# Tuning a minibinder against a bacterial HicB-like antitoxin domain

Target, a HicB-like antitoxin domain-containing protein: MKDSARYIKIVEWNQEDQCFVGQCPGIIGPCCHGDNETEVYDELCRIVEEWLEIAKKENKKLPPPTIGKNIAKQLTKSA

Starting binder, 81 residues: GSKSEYQVALILLPGGKIEAVLIDAPDGKQIVLKFGDTKEEAREALEKARELRERLDPEEDEYMIDFVEFVIEMLEEIIAS

A model of the two together, with the target as the first chain:
């Protein structure tokens, strides 16, 4: 999926809720969860694909790509 | 033809600690870089990351190159520590 590949997916363990939570910065915040990180990743990808498909059908500008050195550093150093 | 770009996910533990990086390649194969708790695990992930880096095209994959080089740097730091 070409457009989806431009956006980093985050699957993060939430200690309070005892599950993985999926989100995609720039596209959609926390939007899916589950006990298995791979299943959450797969669901997150489907959600992002749908979001992008709708945005393109409505001729909206797509958000800037989030894959890159600087954004990954910000995401991993925040604690 | 097919996909022109890689898809990436970070699997994070509490505090933003990276457990793994998942990469779906344009050919449909998935690369898993487990950061792990040992230098051996980090070395295995580093080897995979370097192999991926060599496959990337400077003109087509600029953002992915930046990301993978950052991942390599992190893994090298773990191994050297």
């Amino acid at each position: 999926m070409k457009d989806s590949a431009r956006y980093i997916k985050i699957v993060e363990w939430n200690q309070e809720d005892q599950c993985f939570v999926g989100q995609c910065p720039g596209i959609i915040g926390p939007c899916c969860h589950g006990d298995n990180e791979t299943e959450v990743y797969d669901e997150l990808c489907r959600i992002v694909e749908e979001w992008l498909e709708i945005a393109k059908k409505e001729n909206k500008k797509l958000p800037p790509p989030t894959i890159g050195k600087n954004i990954a550093k910000q995401l991993t150093k925040s604690a | 033809g097919s996909k022109s770009e890689y898809q990436v996910a970070l699997i994070l533990l509490p505090g933003g600690k990276i457990e793994a990086v998942l990469i779906d390649a344009p050919d449909g194969k998935q690369i898993v870089l487990k950061f792990g708790d040992t230098k051996e695990e980090a070395r295995e992930a580093l080897e995979k990351a370097r192999e991926l880096r060599e496959r990337l095209d400077p003109e087509e994959d600029e953002y992915m190159i930046d990301f993978v080089e950052f991942v390599i740097e992190m893994l090298e730091e773990i191994i050297a520590s």

The binder's first strand pairs with the target's backbone at Lys9, Val11 and Trp13. Its second strand faces target Glu37 and Tyr41, and its second helix rests against target Ile67 to Lys73.

Structures and binding outcomes here are predictions from a modeled interface, not measurements. Each round makes substitutions in the current lead, the best binder so far.

## Round 1: Leu22Ile + Phe67Tyr

Problem: What do a shifted branch and an added hydroxyl do?

Solution: Computed binding drops sharply. Ile22 still meets target Tyr41, but helix residue Tyr67 trades target Gly68 and Ala72 for Ile71. The hydroxyl may fit this nonpolar patch poorly.

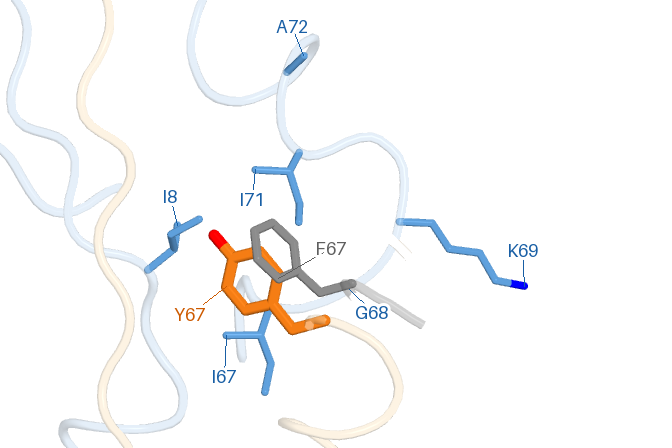
Phe67Tyr near target Ile8, Gly68 and Ala72, with the old side chain gray, the new orange and target residues blue. Dashes in these pictures mark polar contacts in a single prediction; the discussion ignores those that don't recur across predictions.

## Round 2: Leu13Ile + Phe70Met

Problem: How do these hydrophobic exchanges fare?

Solution: The variant is predicted to bind more weakly. Binder position 13 only grazes the target either way. Met70 keeps target Lys73 but loses Lys69 and Ala72, suggesting that a broad ring covers this helix better.

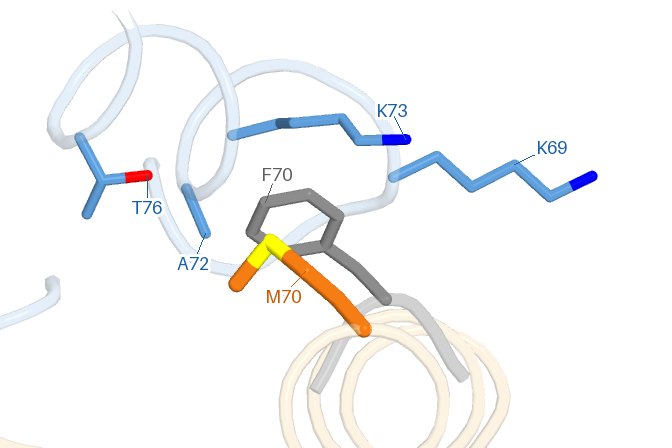
Phe70Met beside target Lys69, Ala72 and Lys73.

## Round 3: Leu12Phe + Asp24Pro

Problem: What happens with a new ring on each strand?

Solution: Predicted binding is greatly impaired, and no reliable complex emerges. Leu12 lay against target Ile10 and Glu12, while Asp24 hydrogen-bonded to target Tyr41. Proline cannot replace that side-chain bond and may distort the strand.

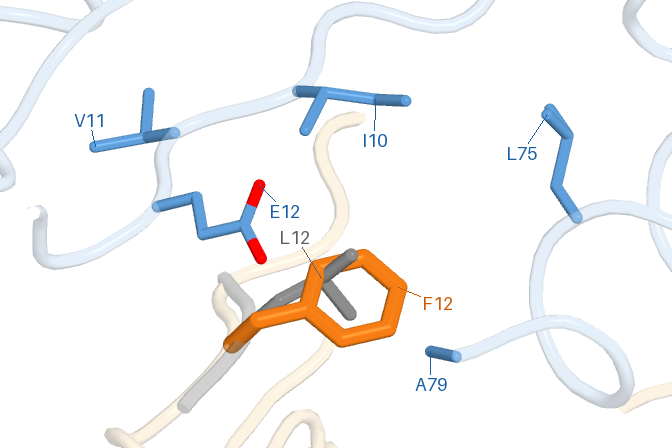
Leu12Phe near target Ile10 and Glu12.

## Round 4: Glu5Lys + Val8Phe

Problem: How does a charge reversal combine with a larger strand residue?

Solution: This is a much poorer predicted binder. Loop position 5 had little contact to lose. Phe8 still touches target Ile8 and Ile67 but loses the backbone bond to Lys9, perhaps because its bulk pries the strands apart.

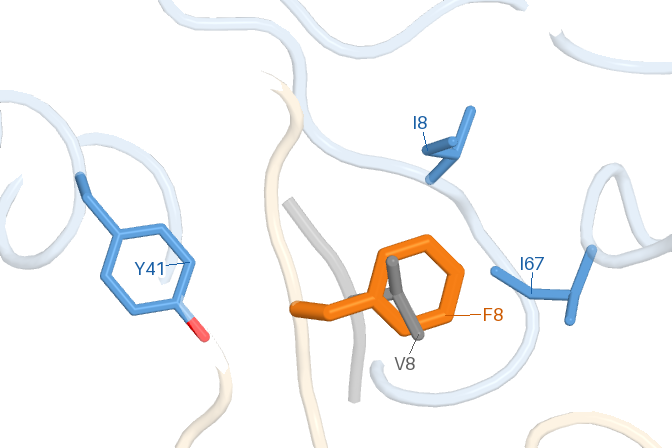
Val8Phe beside target Ile8 and Ile67.

## Round 5: Ala9Asp + Glu19Asn

Problem: What follows from adding one acid and removing another?

Solution: Computed binding falls steeply, leaving the pose uncertain. Asn19 removes a like charge near target Glu37. Ala9, however, sat against target Lys9 and Tyr41, where burying a carboxylate could be costly.

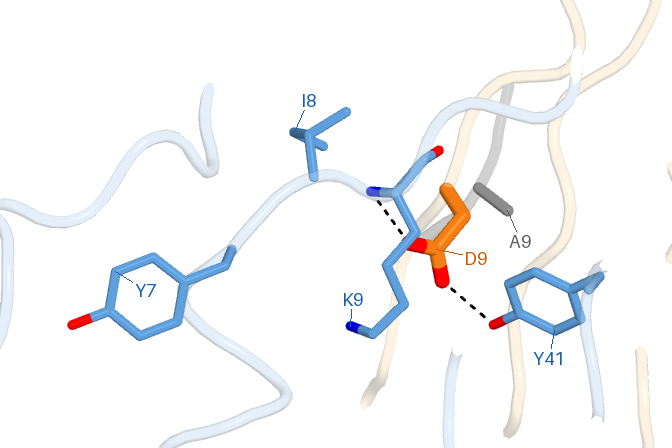
Ala9Asp near target Lys9 and Tyr41.

## Round 6: Ala9Asp + Leu10Thr + Tyr63Leu + Phe70Asp

Problem: How does a less aromatic, more polar face perform?

Solution: It is predicted to bind far more weakly, with no dependable placement. Leu10 covered target Ile8 and Ile10, Tyr63 met target Ile67, and Phe70 lay on the target's helix. Lost nonpolar packing is a plausible cause.

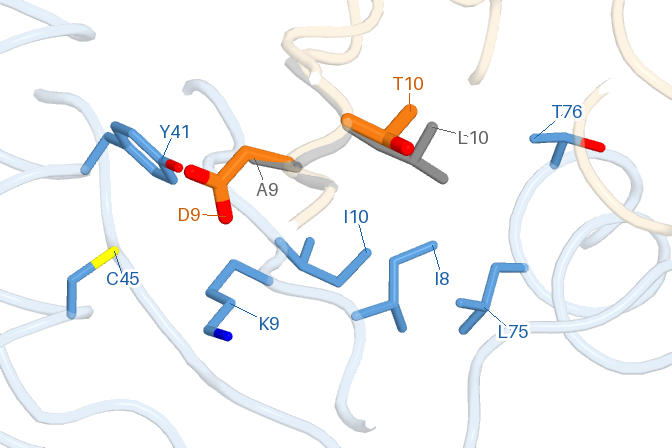
Leu10Thr and Ala9Asp overlaid on the lead's pose, near target Ile8, Ile10 and Tyr41.

## Round 7: Ile11Met + Asp24Gly

Problem: What does extra flexibility in the strands do?

Solution: Computed binding goes far down, and the model finds no convincing complex. Ile11 touched target Val11 and Glu37. Methionine favors strands less, and glycine has no side chain to offer target Tyr41, so either could be responsible.

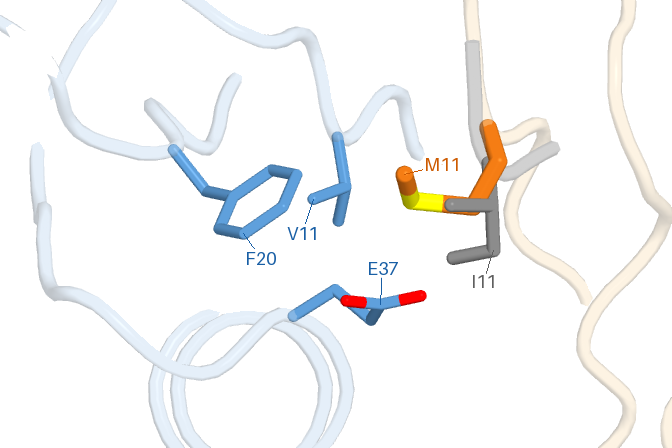
Ile11Met near target Val11 and Glu37.

## Round 8: Glu19Lys + Ala25Leu

Problem: What comes of reversing a charge and enlarging an alanine?

Solution: The pair is predicted to improve binding and becomes the current lead. Lys19 turns repulsion from target Glu37 into a salt bridge. That is the likelier explanation, since binder position 25 has no consistent target contact before or after.

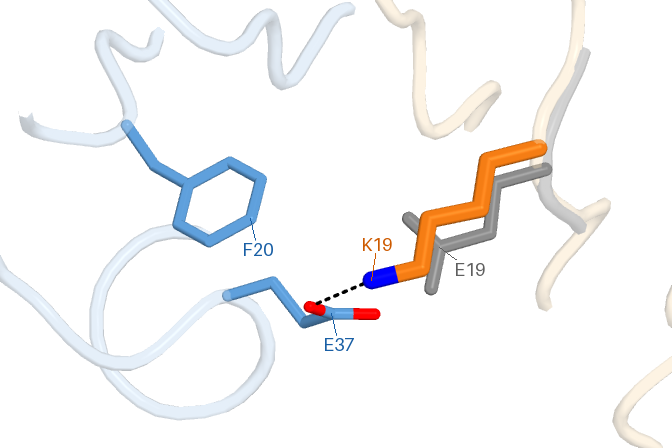
Glu19Lys beside target Glu37 and Phe20.

## Round 9: Gln7Ser + Leu10Ser + Leu22Val + Asp24Ala

Problem: What if these interface side chains all shrink?

Solution: Predicted binding weakens drastically, with no trustworthy pose. Gln7 hydrogen-bonded to target Ser4 and Lys9, Leu10 touched target Ile8 and Leu75, and Leu22 and Asp24 engaged target Tyr41. The shorter replacements probably leave gaps.

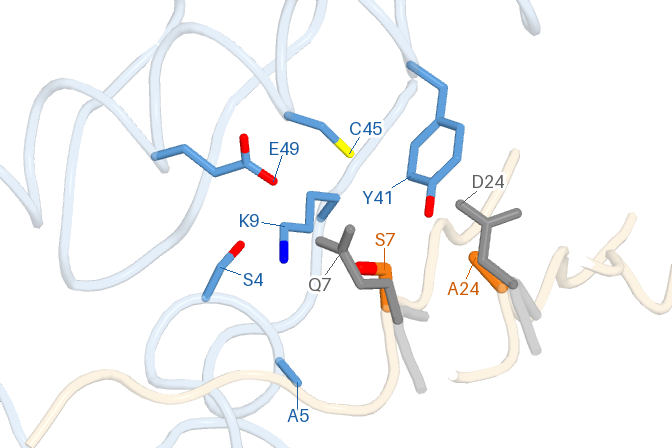
Gln7Ser and Asp24Ala overlaid on the lead's pose, near target Ser4, Lys9 and Tyr41.

## Round 10: Leu10Gln + Pro14Ala

Problem: How do a polar strand residue and a looser loop fare?

Solution: The result is a far poorer predicted binder whose position is unresolved. Glutamine likely suits Leu10's hydrophobic surroundings badly, and alanine removes the ring that rested on target Trp13.

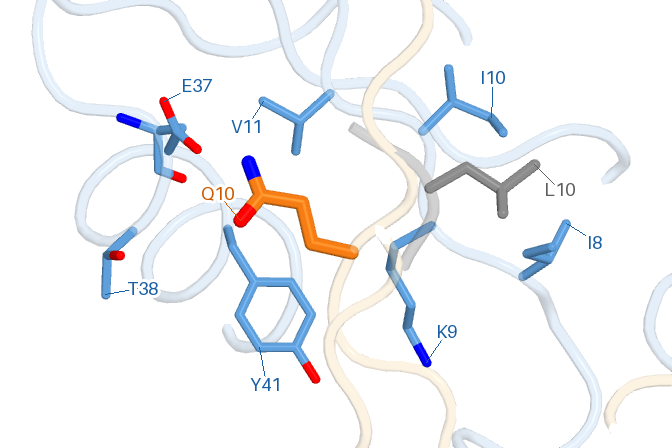
Leu10Gln overlaid on the lead's pose, near target Ile8 and Ile10.

## Round 11: Val8Ala + Leu22Phe

Problem: What if one strand loses bulk while the other gains it?

Solution: Computed binding goes up, making this the current lead. Ala8 gives up packing against target Ile8 and Ile67 but keeps the backbone bond to Lys9. Phe22 reaches target Glu37 and Thr38 as well as Tyr41, and this wider coverage may outweigh the loss.

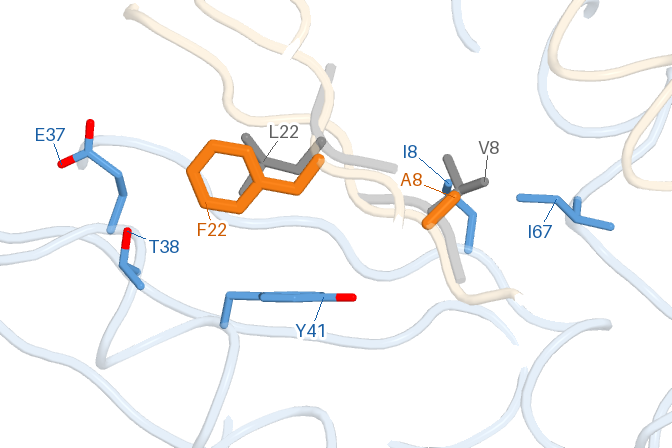
Val8Ala and Leu22Phe with target Ile8, Glu37, Thr38 and Tyr41.

## Round 12: Ala8Ser + Pro14Leu

Problem: What do a strand hydroxyl and a loop leucine change?

Solution: They are predicted to impair binding severely. Leu14 still meets target Trp13, but the binder shifts and Ser8 loses the backbone bond to target Lys9. Either substitution might have unsettled the pairing.

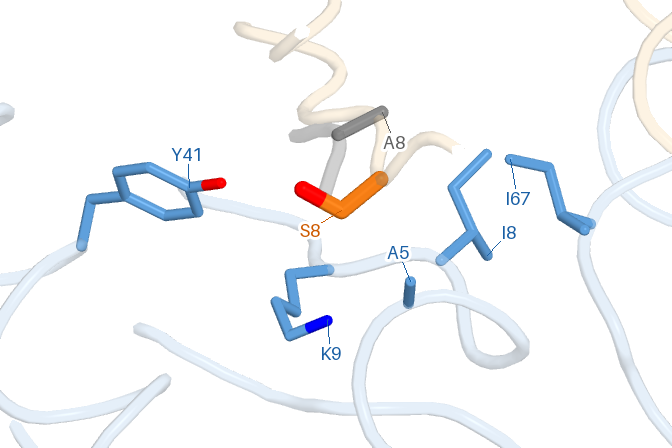
Ala8Ser near target Ile8 and Lys9.

## Round 13: Glu5Tyr + Gln7Asp + Ala9Tyr + Lys19His

Problem: How does the interface respond to new rings and rearranged charges?

Solution: Computed binding declines greatly. Tyr5 hydrogen-bonds to target Glu49 and Asp7 forms a salt bridge with target Lys9, but His19 loses the bridge to target Glu37. Ala8's backbone bond also disappears, possibly through crowding by neighboring Tyr9.

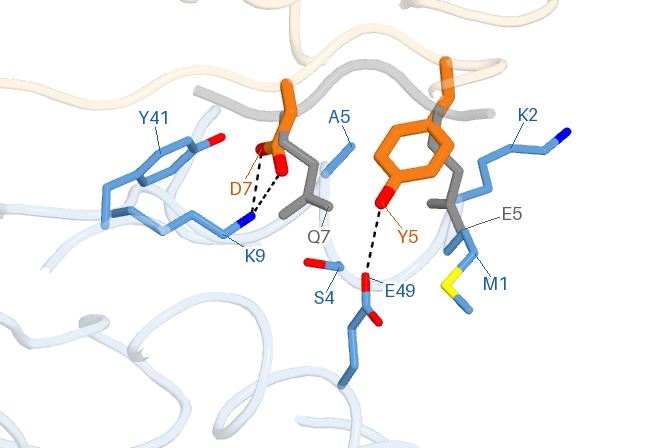
Gln7Asp and Glu5Tyr near target Met1, Lys9 and Glu49.

## Round 14: Gln7Pro + Ala20Lys + Arg50Lys + Met64Phe

Problem: What results from changes across a loop, a strand and the helices?

Solution: This variant is predicted to bind more tightly and becomes the current lead. Lys20, replacing an uninvolved alanine, adds a salt bridge to target Glu37. Pro7 exchanges glutamine's hydrogen bonds for packing against target Lys2 and Ala5. Lys50 stays off the interface, and Phe64 only brushes target Ile67. The bridge plausibly helps, though it is not tested alone.

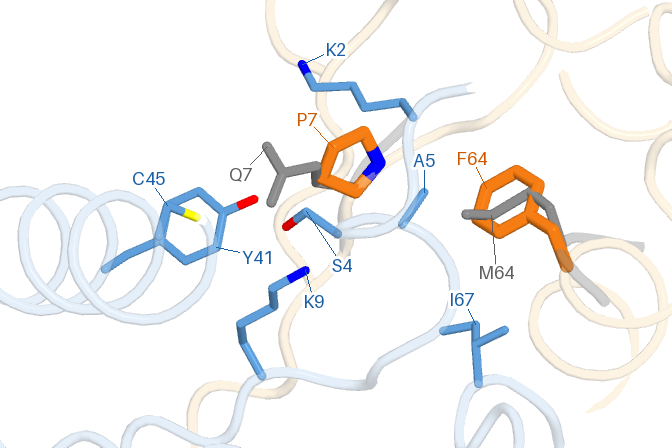
Gln7Pro and Met64Phe near target Lys2, Ala5 and Ile67.

## Round 15: Pro7Lys + Leu12Met + Gly16Ala + Phe22Trp

Problem: What do longer or larger side chains bring?

Solution: The design is predicted to bind much more weakly. Lys7 forms a salt bridge with target Glu49, Met12 adds target Ile10 and Leu75, Trp22 adds target Thr38, and Ala16 stays marginal. Binder Leu10 and Ile18 lose some partners, but the contacts do not clearly explain so large a drop.

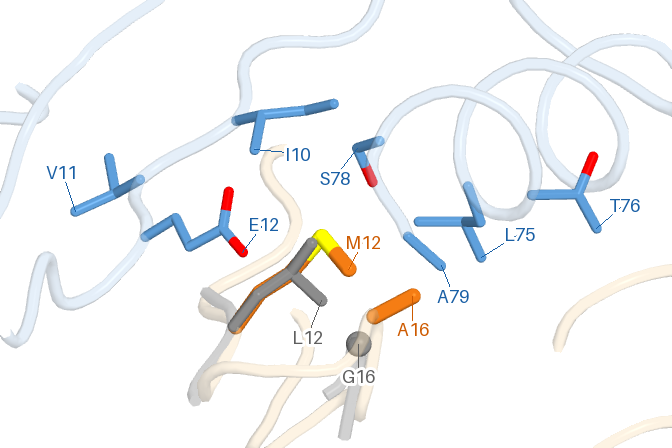
Leu12Met and Gly16Ala near target Ile10, Glu12 and Leu75.

## Round 16: Tyr6Phe + Asp24Ser

Problem: What happens when a hydroxyl leaves one position and appears at another?

Solution: Computed binding goes down. Binder position 6 still just skims target Ala5. Ser24 preserves the hydrogen bond to target Tyr41 but no longer packs against it, hinting that the bond is only part of aspartate's contribution.

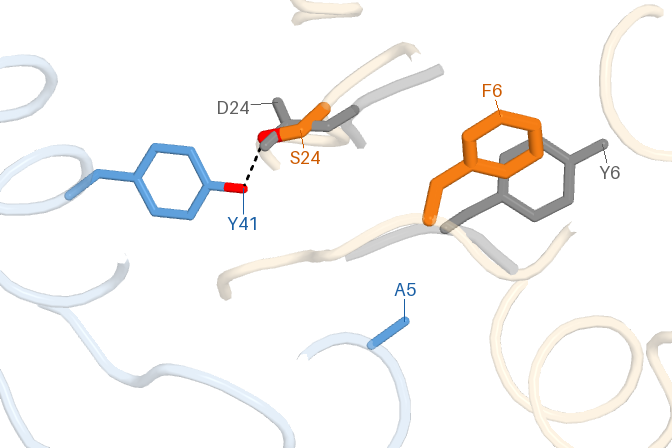
Asp24Ser and Tyr6Phe with target Tyr41 and Ala5.

## Round 17: Leu10Ala + Ile11Val + Tyr63Phe + Asp66Gln

Problem: How does a trimmed strand combine with an altered helix?

Solution: Predicted binding is much weaker. Ala10 keeps its backbone bonds but loses target Ile8, Ile10 and Ala72, touching Leu75 instead, and Val11 loses target Val11. Phe63 trades target Pro65 for Gly68, while Gln66 keeps aspartate's contacts. Strand pairing apparently needs side-chain packing too.

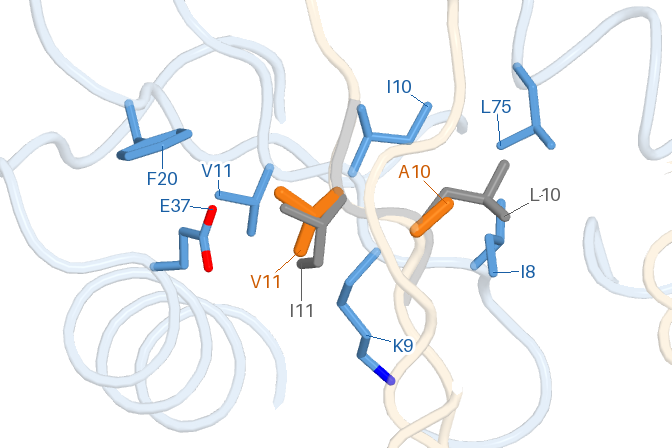
Leu10Ala and Ile11Val near target Ile8, Ile10 and Val11.

## Round 18: Leu10Gly + Leu12Ile + Tyr63Asp + Asp66Glu

Problem: What follows from reshaping the strand and making the helix more acidic?

Solution: Computed binding plunges, and no credible pose remains. Gly10 removes a packing side chain, and Asp63 puts charge where tyrosine met target Pro65 and Ile67. These seem likelier causes than the milder changes at binder positions 12 and 66.

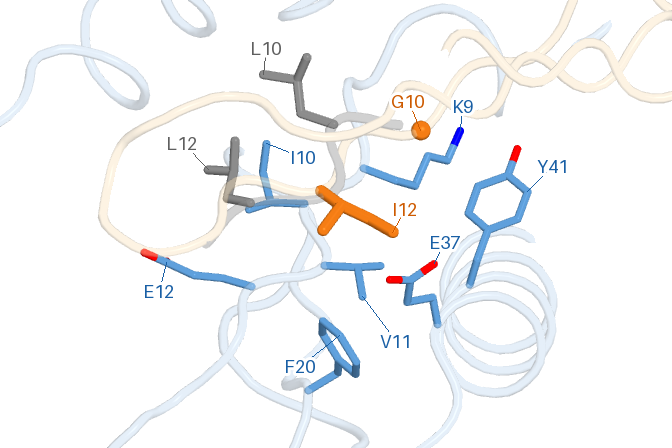
Leu12Ile and Leu10Gly overlaid on the lead's pose, near target Ile10, Val11 and Glu12.

## The final design

The best design comes from round 14 and carries the substitutions from rounds 8 and 11. It is a far better predicted binder than the start, with a confidently modeled interface.

Final sequence: GSKSEYPAALILLPGGKIKKVFIDLPDGKQIVLKFGDTKEEAREALEKAKELRERLDPEEDEYFIDFVEFVIEMLEEIIAS

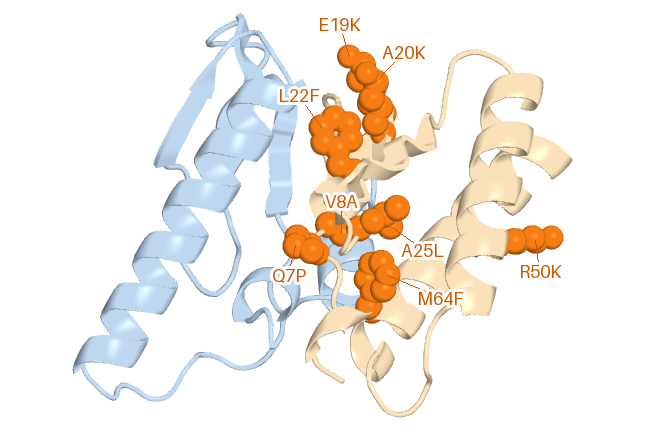
The final complex, with the target pale blue, the binder pale orange and changed side chains as orange spheres.

## What this target wants

The predictions favor backbone pairing from binder positions 8, 10 and 12 to target Lys9, Val11 and Trp13. Along that strand they prefer small alanines at 8 and 9, followed by hydrophobic Leu10, Ile11 and Leu12, with Pro14 against target Trp13.

On the binder's second strand, they favor lysines at 19 and 20 for target Glu37, with Phe22 and Asp24 against target Tyr41. On its helix, aromatic Tyr63, Phe67 and Phe70 cover the target surface from Pro65 to Lys73.

Substitutions always came in groups, so individual preferences are inferences. With that caution, the predictions argue against bulk at binder positions 8 and 9, small or polar residues at 10, an acid facing target Glu37, and any new contact gained at the expense of strand pairing.